The target is a pyridoxal-phosphate dependent enzyme from Actinomycetes.

Target sequence: MPLPNPPDVPTTVHSHITDAIRAPSLIRLSDNVVLLRFETLKIYAALGAVRALLADGTIRPGDTLVDSSSGIYALALAMVCHRYDLRCHIIASTTVTPTIRAQLEILGATVDQMPAEHDLRLDQNRRVERVRQLLRANPGMHWMRQYHDPVH

Starting minibinder: MNFDDDFIKEIIEKGDNPLKIIIESDDDDEEDQKFAEMILKILMGKNKKKDDKFSIDDIVEIVEEIIDLF

The predicted pose of the binder on its target:
Amino acid sequence: MPLPNPPDVPTTVHSHITDAIRAPSLIRLSDNVVLLRFETLKIYAALGAVRALLADGTIRPGDTLVDSSSGIYALALAMVCHRYDLRCHIIASTTVTPTIRAQLEILGATVDQMPAEHDLRLDQNRRVERVRQLLRANPGMHWMRQYHDPVH
Amino acid sequence: MNFDDDFIKEIIEKGDNPLKIIIESDDDDEEDQKFAEMILKILMGKNKKKDDKFSIDDIVEIVEEIIDLF
């Protein structure tokens, strides 16, 4: 006799990627232990930062946010910018893969990737310099510095 | 599932079989840990309004309320 099929898994179509990413999986490990599994908690950091800036009027829909991180936070920021009709400009490390770059661009972000560099400390310093150059040329842009440097 | 590489938080101990809640994510830096602790504190606050019985269904409801805050 064949084995019974496993139960069907329900399928959900989310209205926006931020809704999918911010919802954890709840997994019962035992009678008294439950696991909350998040793909990334960076989505909450980006939602929190952007919603606070919108609520206090520092930014408005249509404004451009600039970030110089190059990983999961940058993706989360791009997702949240997409949700709130904000433009997203990422100054990306030379190490950002074509896959990550494509994900950012699909979300509508502008990706300004640093040229090839073997010394990653120089890449980090050059990204900050590039942000400052960008802000001098575009004073209406908002730098997400407070997430990565709360003094500045 | 790798509990040793991620953070594990316990927030509820009641009776002989305390309820344990573990929060895990793919990334794990200091800001992630602070946010996970905030989630656990919210769960603990909502739990104080319950009688001695605390179930997984109660956790689901509280998690959904937390998600709606963002």
């Amino acid at each position: 006799m064949p084995l019974p099929n496993p139960p069907d898994v329900p399928t959900t179509v989310h209205s926006h990627i931020t809704d999918a990413i911010r919802a954890p999986s709840l997994i019962r490990l035992s009678d008294n232990v439950v696991l909350l599994r998040f793909e990334t908690l960076k989505i909450y950091a980006a939602l929190g930062a952007v919603r606070a800036l919108l609520a206090d009027g520092t930014i408005r829909p249509g404004d451009t946010l600039v970030d110089s991180s190059s990983g999961i936070y940058a993706l989360a920021l791009a997702m949240v910018c997409h949700r709130y009709d904000l433009r997203c400009h990422i100054i990306a490390s030379t190490t950002v893969t074509p896959t990550i770059r494509a994900q950012l661009e699909i979300l509508g972000a502008t990706v300004d990737q640093m040229p090839a560099e073997h010394d990653l400390r120089l890449d980090q310093n050059r990204r900050v310099e590039r942000v400052r150059q960008l802000l001098r040329a575009n004073p209406g842009m908002h730098w997400m510095r407070q997430y990565h440097d709360p003094v500045h | 599932m790798n509990f040793d590489d991620d953070f594990i938080k316990e927030i509820i101990e009641k009776g002989d079989n305390p309820l344990k809640i573990i929060i895990e994510s793919d990334d794990d830096d200091e800001e992630d840990q602070k946010f996970a602790e905030m989630i656990l504190k919210i769960l603990m606050g909502k739990n104080k309004k319950k009688d001695d019985k605390f179930s997984i269904d109660d956790i689901v409801e509280i998690v959904e309320e937390i998600i709606d805050l963002f």

All structures and binding changes here are computed predictions, not laboratory measurements.

## Trial 1

L19->A + I21->M + I67->F. Binder L19, in a loop, touches target N32; I21, in the strand, rests on target V34 and L36; I67, in the second helix, meets target R22, A23 and P24. The modelled interaction gets much weaker. No reliable pose emerges, so the cause is unclear. Only mutations that strengthen the prediction carry forward, leaving the start as the best design so far.

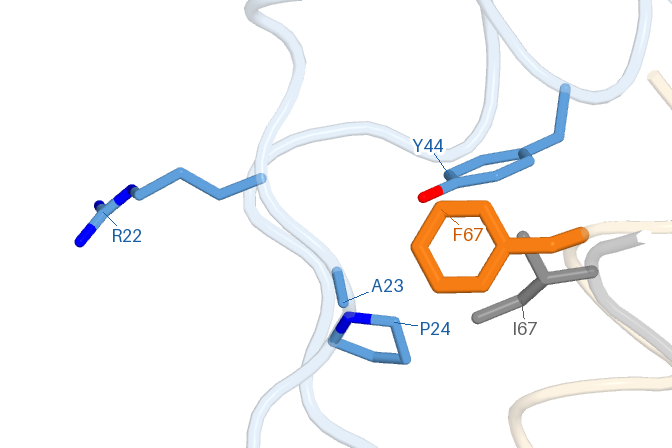
I67->F beside target R22, A23 and P24, with the old side chain gray, the new one orange and target residues blue. Each close-up shows one of several predicted models, with close polar atoms joined by dashes; a bond that most other predictions lack is treated as absent in the text.

## Trial 2

L19->I + I21->S + L43->A. Binder L19 and I21 lie along the target's N32 to L36 stretch, and first-helix L43 grazes target L36. Again the modelled interaction is far weaker. The binder cannot be placed with confidence; a small polar serine may cover the target's greasy V34 and L36 poorly.

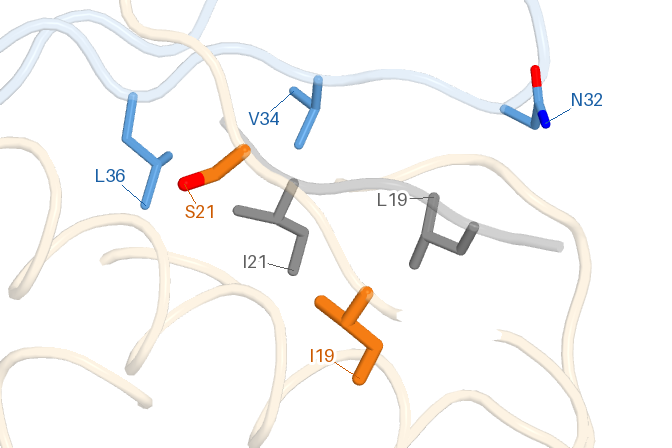
L19->I + I21->S overlaid on the earlier pose, near target N32, V34 and L36.

## Trial 3

F7->A + I21->M + D29->G. Binder loop residue F7 has no lasting contact, I21 sits on target V34 and L36, and loop residue D29 forms a salt bridge with target K42. The modelled interaction weakens sharply. The pose is uncertain. Both variants with M21 fare badly, hinting that a long, flexible side chain suits this strand position poorly.

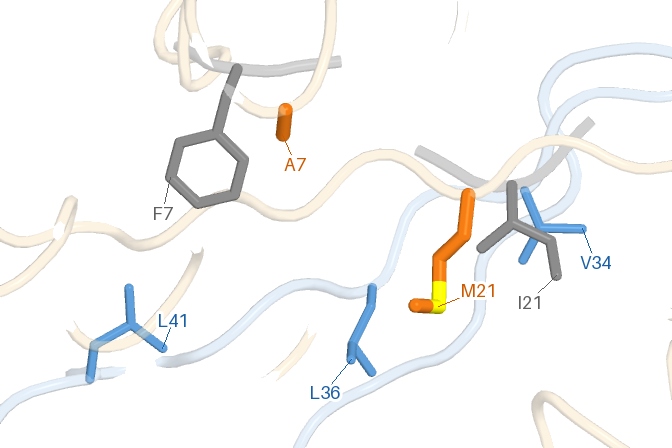
I21->M + F7->A with target V34, L36 and L41.

## Trial 4

I22->V + E24->N + F35->M. Binder I22 and E24 pair backbone to backbone with the target's strand, I22 touching target V33 and L35, and E24 target R37. First-helix F35 lies against target L41 and Y44. The modelled interaction is essentially unchanged. V22 loses target V33, but the other contacts persist, probably because backbone pairing tolerates these side chains and methionine remains hydrophobic.

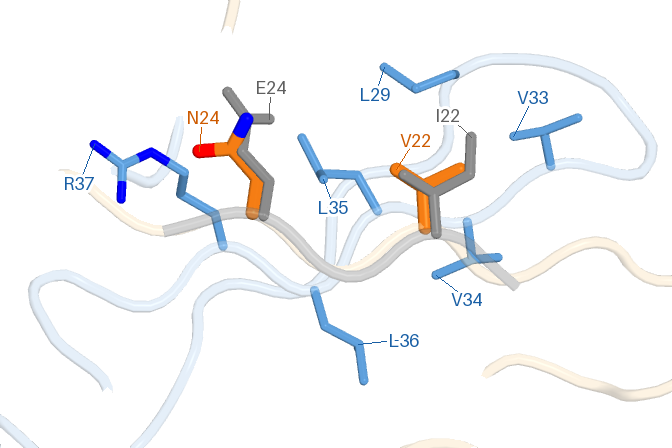
I22->V + E24->N along target V33 to R37.

## Trial 5

P18->A + S25->T + I42->F. In the binder's loops, P18 makes a backbone hydrogen bond to target N32, and S25 touches target F38 and L41. First-helix I42 has no regular partner. The modelled interaction holds level. A18 only brushes target N32 and T25 keeps just L41, suggesting that the lost contacts are dispensable.

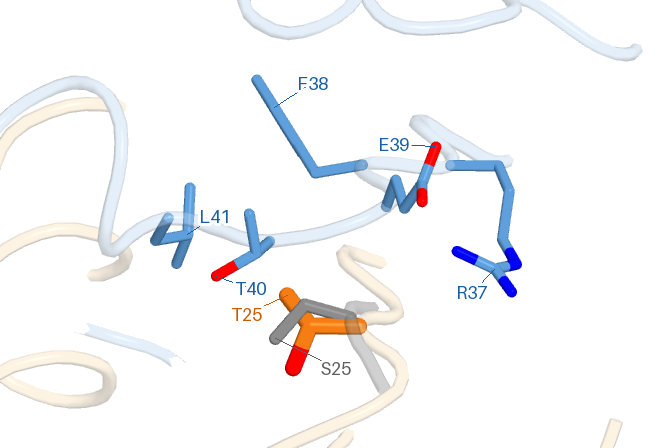
S25->T near target F38 and L41.

## Trial 6

K20->Q + I21->L + I22->E. These binder strand residues cover target V33 (K20), V34 and L36 (I21), and V33 and L35 (I22). The modelled interaction gets weaker. Backbone pairing survives, but E22 loses target V33, and binder I23 and V63 leave target L36. A charge against hydrophobic target L35 is a plausible cost, as is replacing both strand-favoring isoleucines.

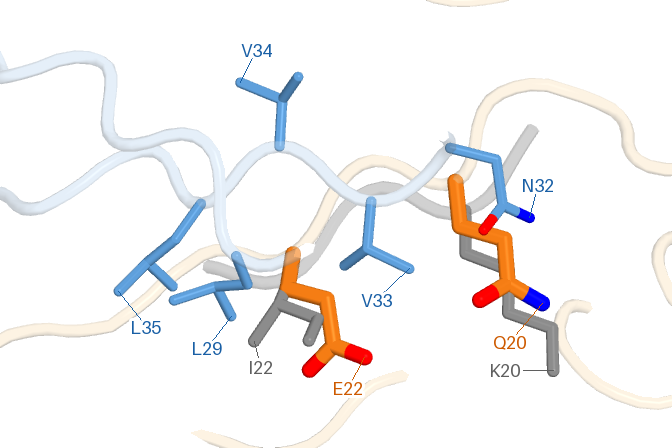
I22->E + K20->Q beside target N32, V33 and L35.

## Trial 7

I56->E + I59->F + F70->R. In the binder's second helix, I56 leans on target R28 and I59 skims target L26, V34 and L36; terminal F70 meets target Y44. The result is a weaker modelled interaction. No dependable pose explains it, though two hydrophobic contact residues have become charged.

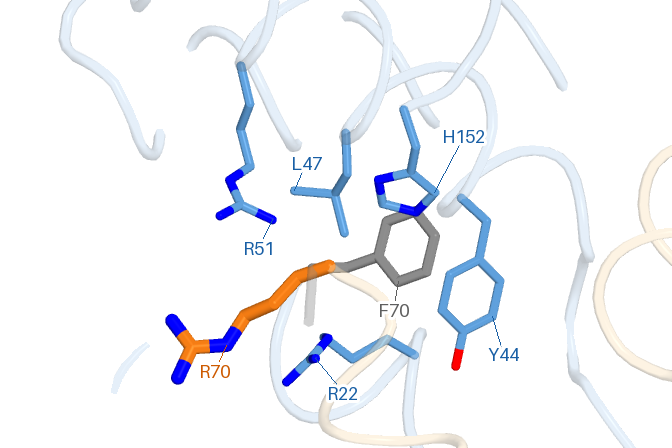
F70->R near target R22, Y44 and R51.

## Trial 8

I23->L + F35->L + I39->L. Binder strand residue I23 covers target L36 and F38, while first-helix F35 touches target L41 and Y44, and I39 target F38. The modelled interaction becomes far weaker. The placement is unreliable, but since all three stay hydrophobic, shape probably matters around target F38.

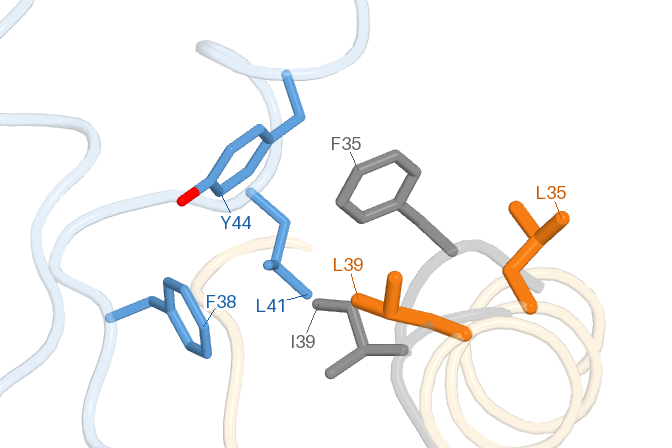
F35->L + I39->L superimposed on the earlier pose, with target F38, L41 and Y44.

## Trial 9

I22->E + D29->S + I39->T. Binder I22 contacts target V33 and L35, D29 pairs with target K42, and I39 rests on target F38. A large weakening of the modelled interaction follows. No trustworthy pose results. Each position has also changed in an earlier weaker variant, so lost hydrophobic cover and the missing charge both remain suspects.

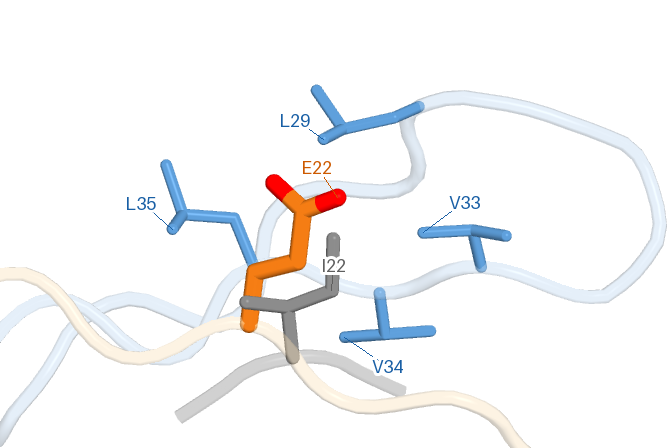
I22->E facing target V33 and L35.

## Trial 10

I21->V + I22->V + E24->N. These binder strand residues lie across target V33 to R37. The modelled interaction hardly moves. V21 keeps target L36, V22 keeps L35, and N24 hydrogen-bonds to target R37. Valine branches next to the backbone, like isoleucine, which may be why it serves at position 21 where methionine, serine and leucine accompany losses.

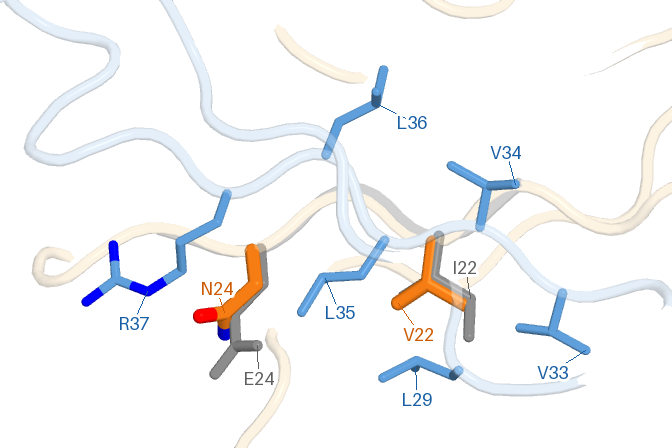
I22->V + E24->N against target L35, L36 and R37.

## Trial 11

I23->M + D27->E + I56->F. Binder I23 sits on target L36 and F38, loop residue D27 bonds to target T40 and K42, and I56 touches target R28. The modelled interaction weakens. With the pose in doubt, the cause is open, though both replacements of I23, and both of I56, occur in weaker designs.

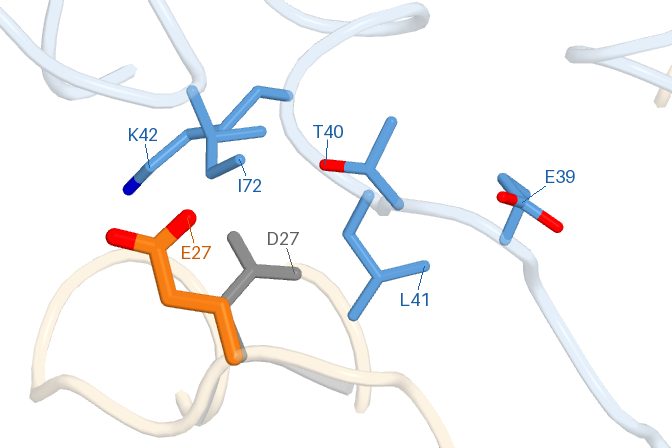
D27->E near target T40 and K42.

## Trial 12

L43->F + I59->L + I67->M. Binder L43 and I59 only graze the target around L36, while I67 covers target R22 to P24. Little changes in the modelled interaction. F43 makes no lasting contact, L59 settles onto target L26, V34 and L36, and M67 packs only on target A23, keeping its backbone bond to R22. Gains and losses may cancel.

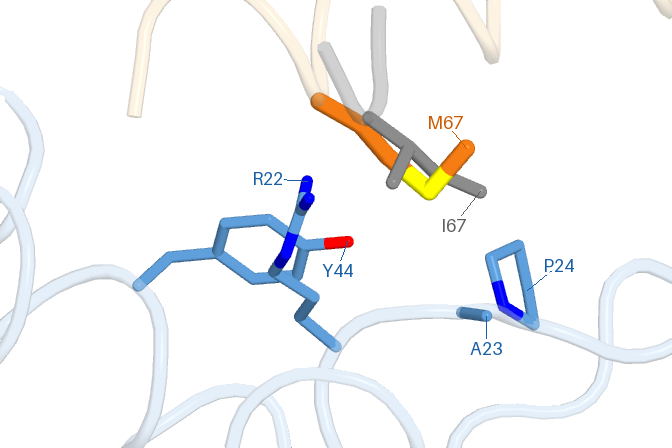
I67->M beside target R22, A23 and P24.

## Trial 13

F3->M + I21->V + V63->T. Binder F3, near the N-terminus, brushes target L29 and L35; I21 touches target V34 and L36; second-helix V63 meets target P24 and L36. The modelled interaction stays about the same. M3 has no steady partner, V21 makes only light contact, and T63 retains target P24, perhaps because threonine resembles valine in shape.

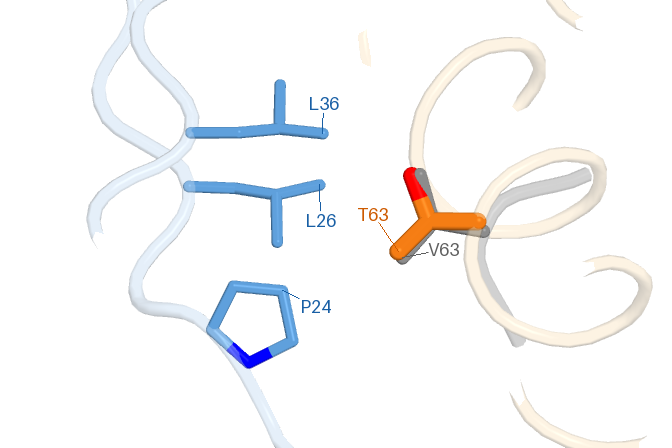
V63->T with target P24, L26 and L36.

## Trial 14

K20->W + D26->S + F70->Y. Binder K20 pairs with the target's strand and touches V33, loop residue D26 forms a salt bridge with target R37, and F70 lies on target Y44. The modelled interaction comes out weaker. No clear pose is found; added bulk, lost charge or the new hydroxyl could each contribute.

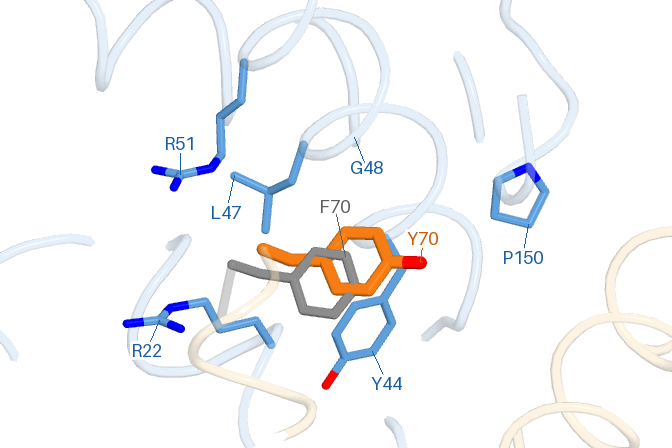
F70->Y among target R22, Y44 and L47.

## Trial 15

D27->N + F35->Y + A36->L. Binder D27 bonds to target T40 and K42, F35 touches target L41 and Y44, and first-helix A36 grazes target L41. There is no real shift in the modelled interaction. N27 loses its contacts, Y35 lies on target Y44 and A45, and L36 still only grazes. Binder D26 trades target R37 for hydrogen bonds to T40 and L41, possibly compensating.

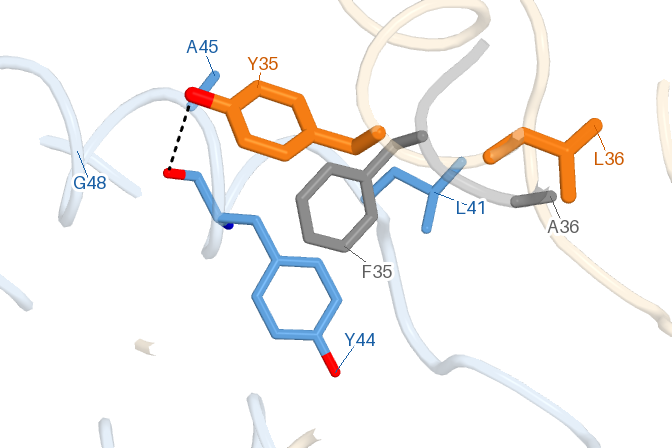
F35->Y + A36->L near target L41, Y44 and A45.

## Trial 16

L19->M + I21->V + D28->F. Binder L19 touches target N32, I21 covers target V34 and L36, and loop residue D28 has no steady contact. The modelled interaction gets stronger, making this the best design so far. M19 stays on target N32, V21 keeps L36, and F28 now rests on target L41. That added hydrophobic contact is a likely contributor, since earlier V21 variants were neutral, but M19 may also help.

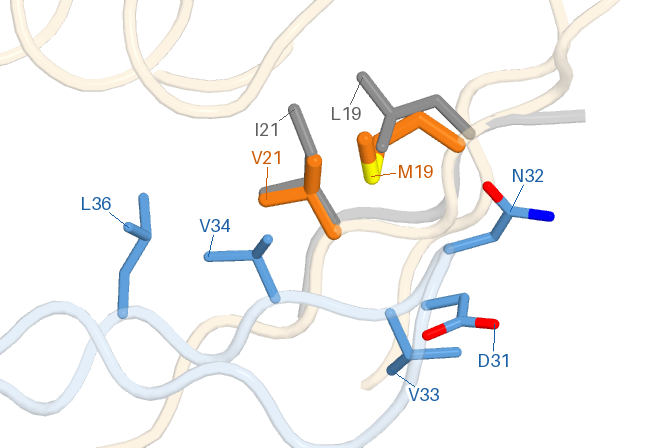
L19->M + I21->V beside target N32, V34 and L36.

## Trial 17

E31->Q + I42->F + I66->W, added to the trial 16 design. Binder first-helix E31 brushes target Y147 and H148; neither I42 nor second-helix I66 has a regular partner. The modelled interaction strengthens, and all three mutations carry forward. Q31 makes only glancing contacts and F42 no steady ones, while W66 packs against and hydrogen-bonds to target Y44. The large ring plausibly bridges a gap, though its effect is not isolated.

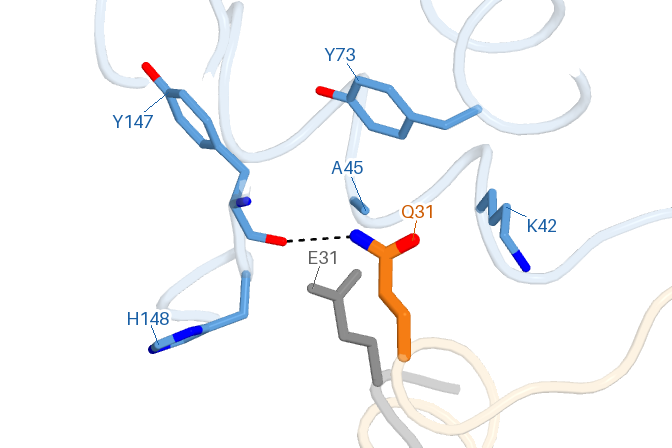
E31->Q near target K42, Y147 and H148.

## Trial 18

F35->M + N47->S + V60->A, added to the trial 17 design. Binder F35 now lies on target Y44 and A45, first-helix N47 has no lasting contact, and second-helix V60 touches target L26. A stronger modelled interaction makes this the best design so far. M35 spans target L41 and Y44, S47 stays uninvolved, A60 eases off target L26, and binder W66 loses its hydrogen bond. The contacts do not explain the gain, and M35 appeared in a neutral variant in trial 4.

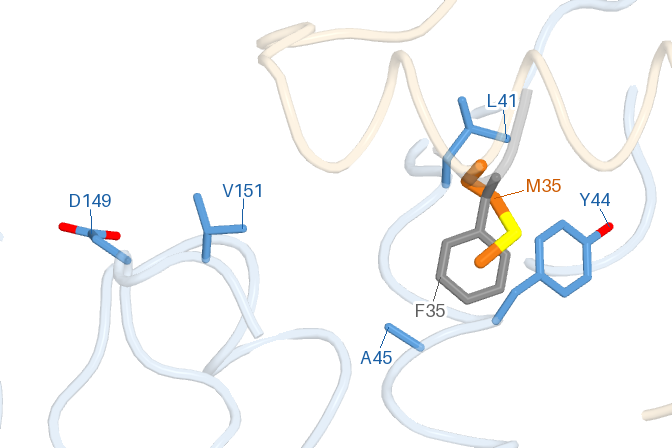
F35->M with target L41, Y44 and A45.

## Trial 19

M19->L + K34->R + I62->A, made on the trial 18 design. Binder M19 touches target N32, first-helix K34 skims target V151, and second-helix I62 has no steady contact. The modelled interaction gets much weaker, and the mutations are dropped. No convincing pose remains. The start accommodated L19, so shrinking I62 may instead disturb the binder's own core.

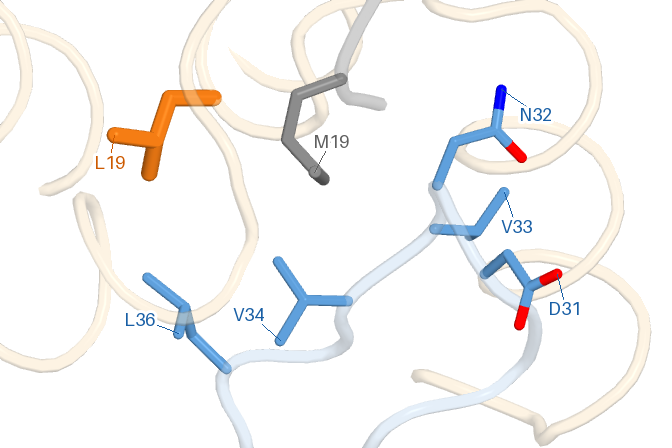
M19->L laid over the earlier pose, near target D31, N32 and V33.

## What the predictions favor

The trial 18 design is best overall, with a confidently modelled interface and a far stronger predicted interaction than the start.

Final sequence: MNFDDDFIKEIIEKGDNPMKVIIESDDFDEQDQKMAEMILKFLMGKSKKKDDKFSIDDIAEIVEEWIDLF

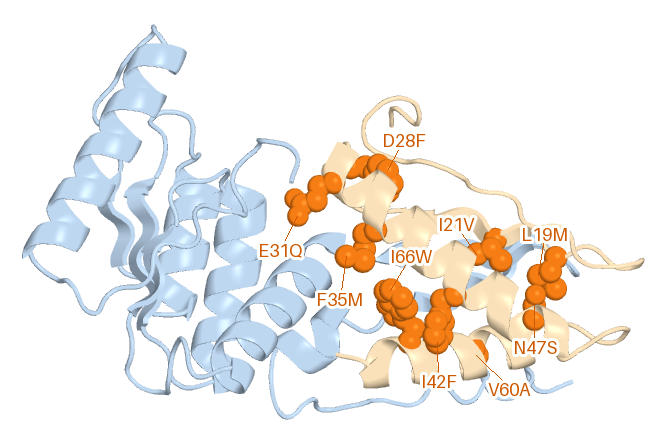
The final complex, with the target pale blue, the binder pale orange and side chains that differ from the start as orange spheres.

Every trial changes three residues, so preferences at single positions are inferences. The predictions favor a binder strand, residues 20 to 24, paired backbone to backbone with target N32 to F38. It does best with valine or isoleucine at 21 and 22 and isoleucine at 23, covering the target's hydrophobic V33 to L36 and F38.

Around target F38, L41 and Y44, the favored binder supplies hydrophobic and aromatic side chains: F28, M35, I39, W66 and F70. Its I56, V63 and I67 extend the cover to target R28 and R22 to P24. Binder aspartates 26, 29 and 32 complement target R37 and K42, although the salt bridges from 26 and 27 can be lost without a predicted penalty.

The predictions argue against methionine, serine or leucine at binder position 21, glutamate at 22, and replacing I23, D29, I39, I56 or F70, even with similar side chains.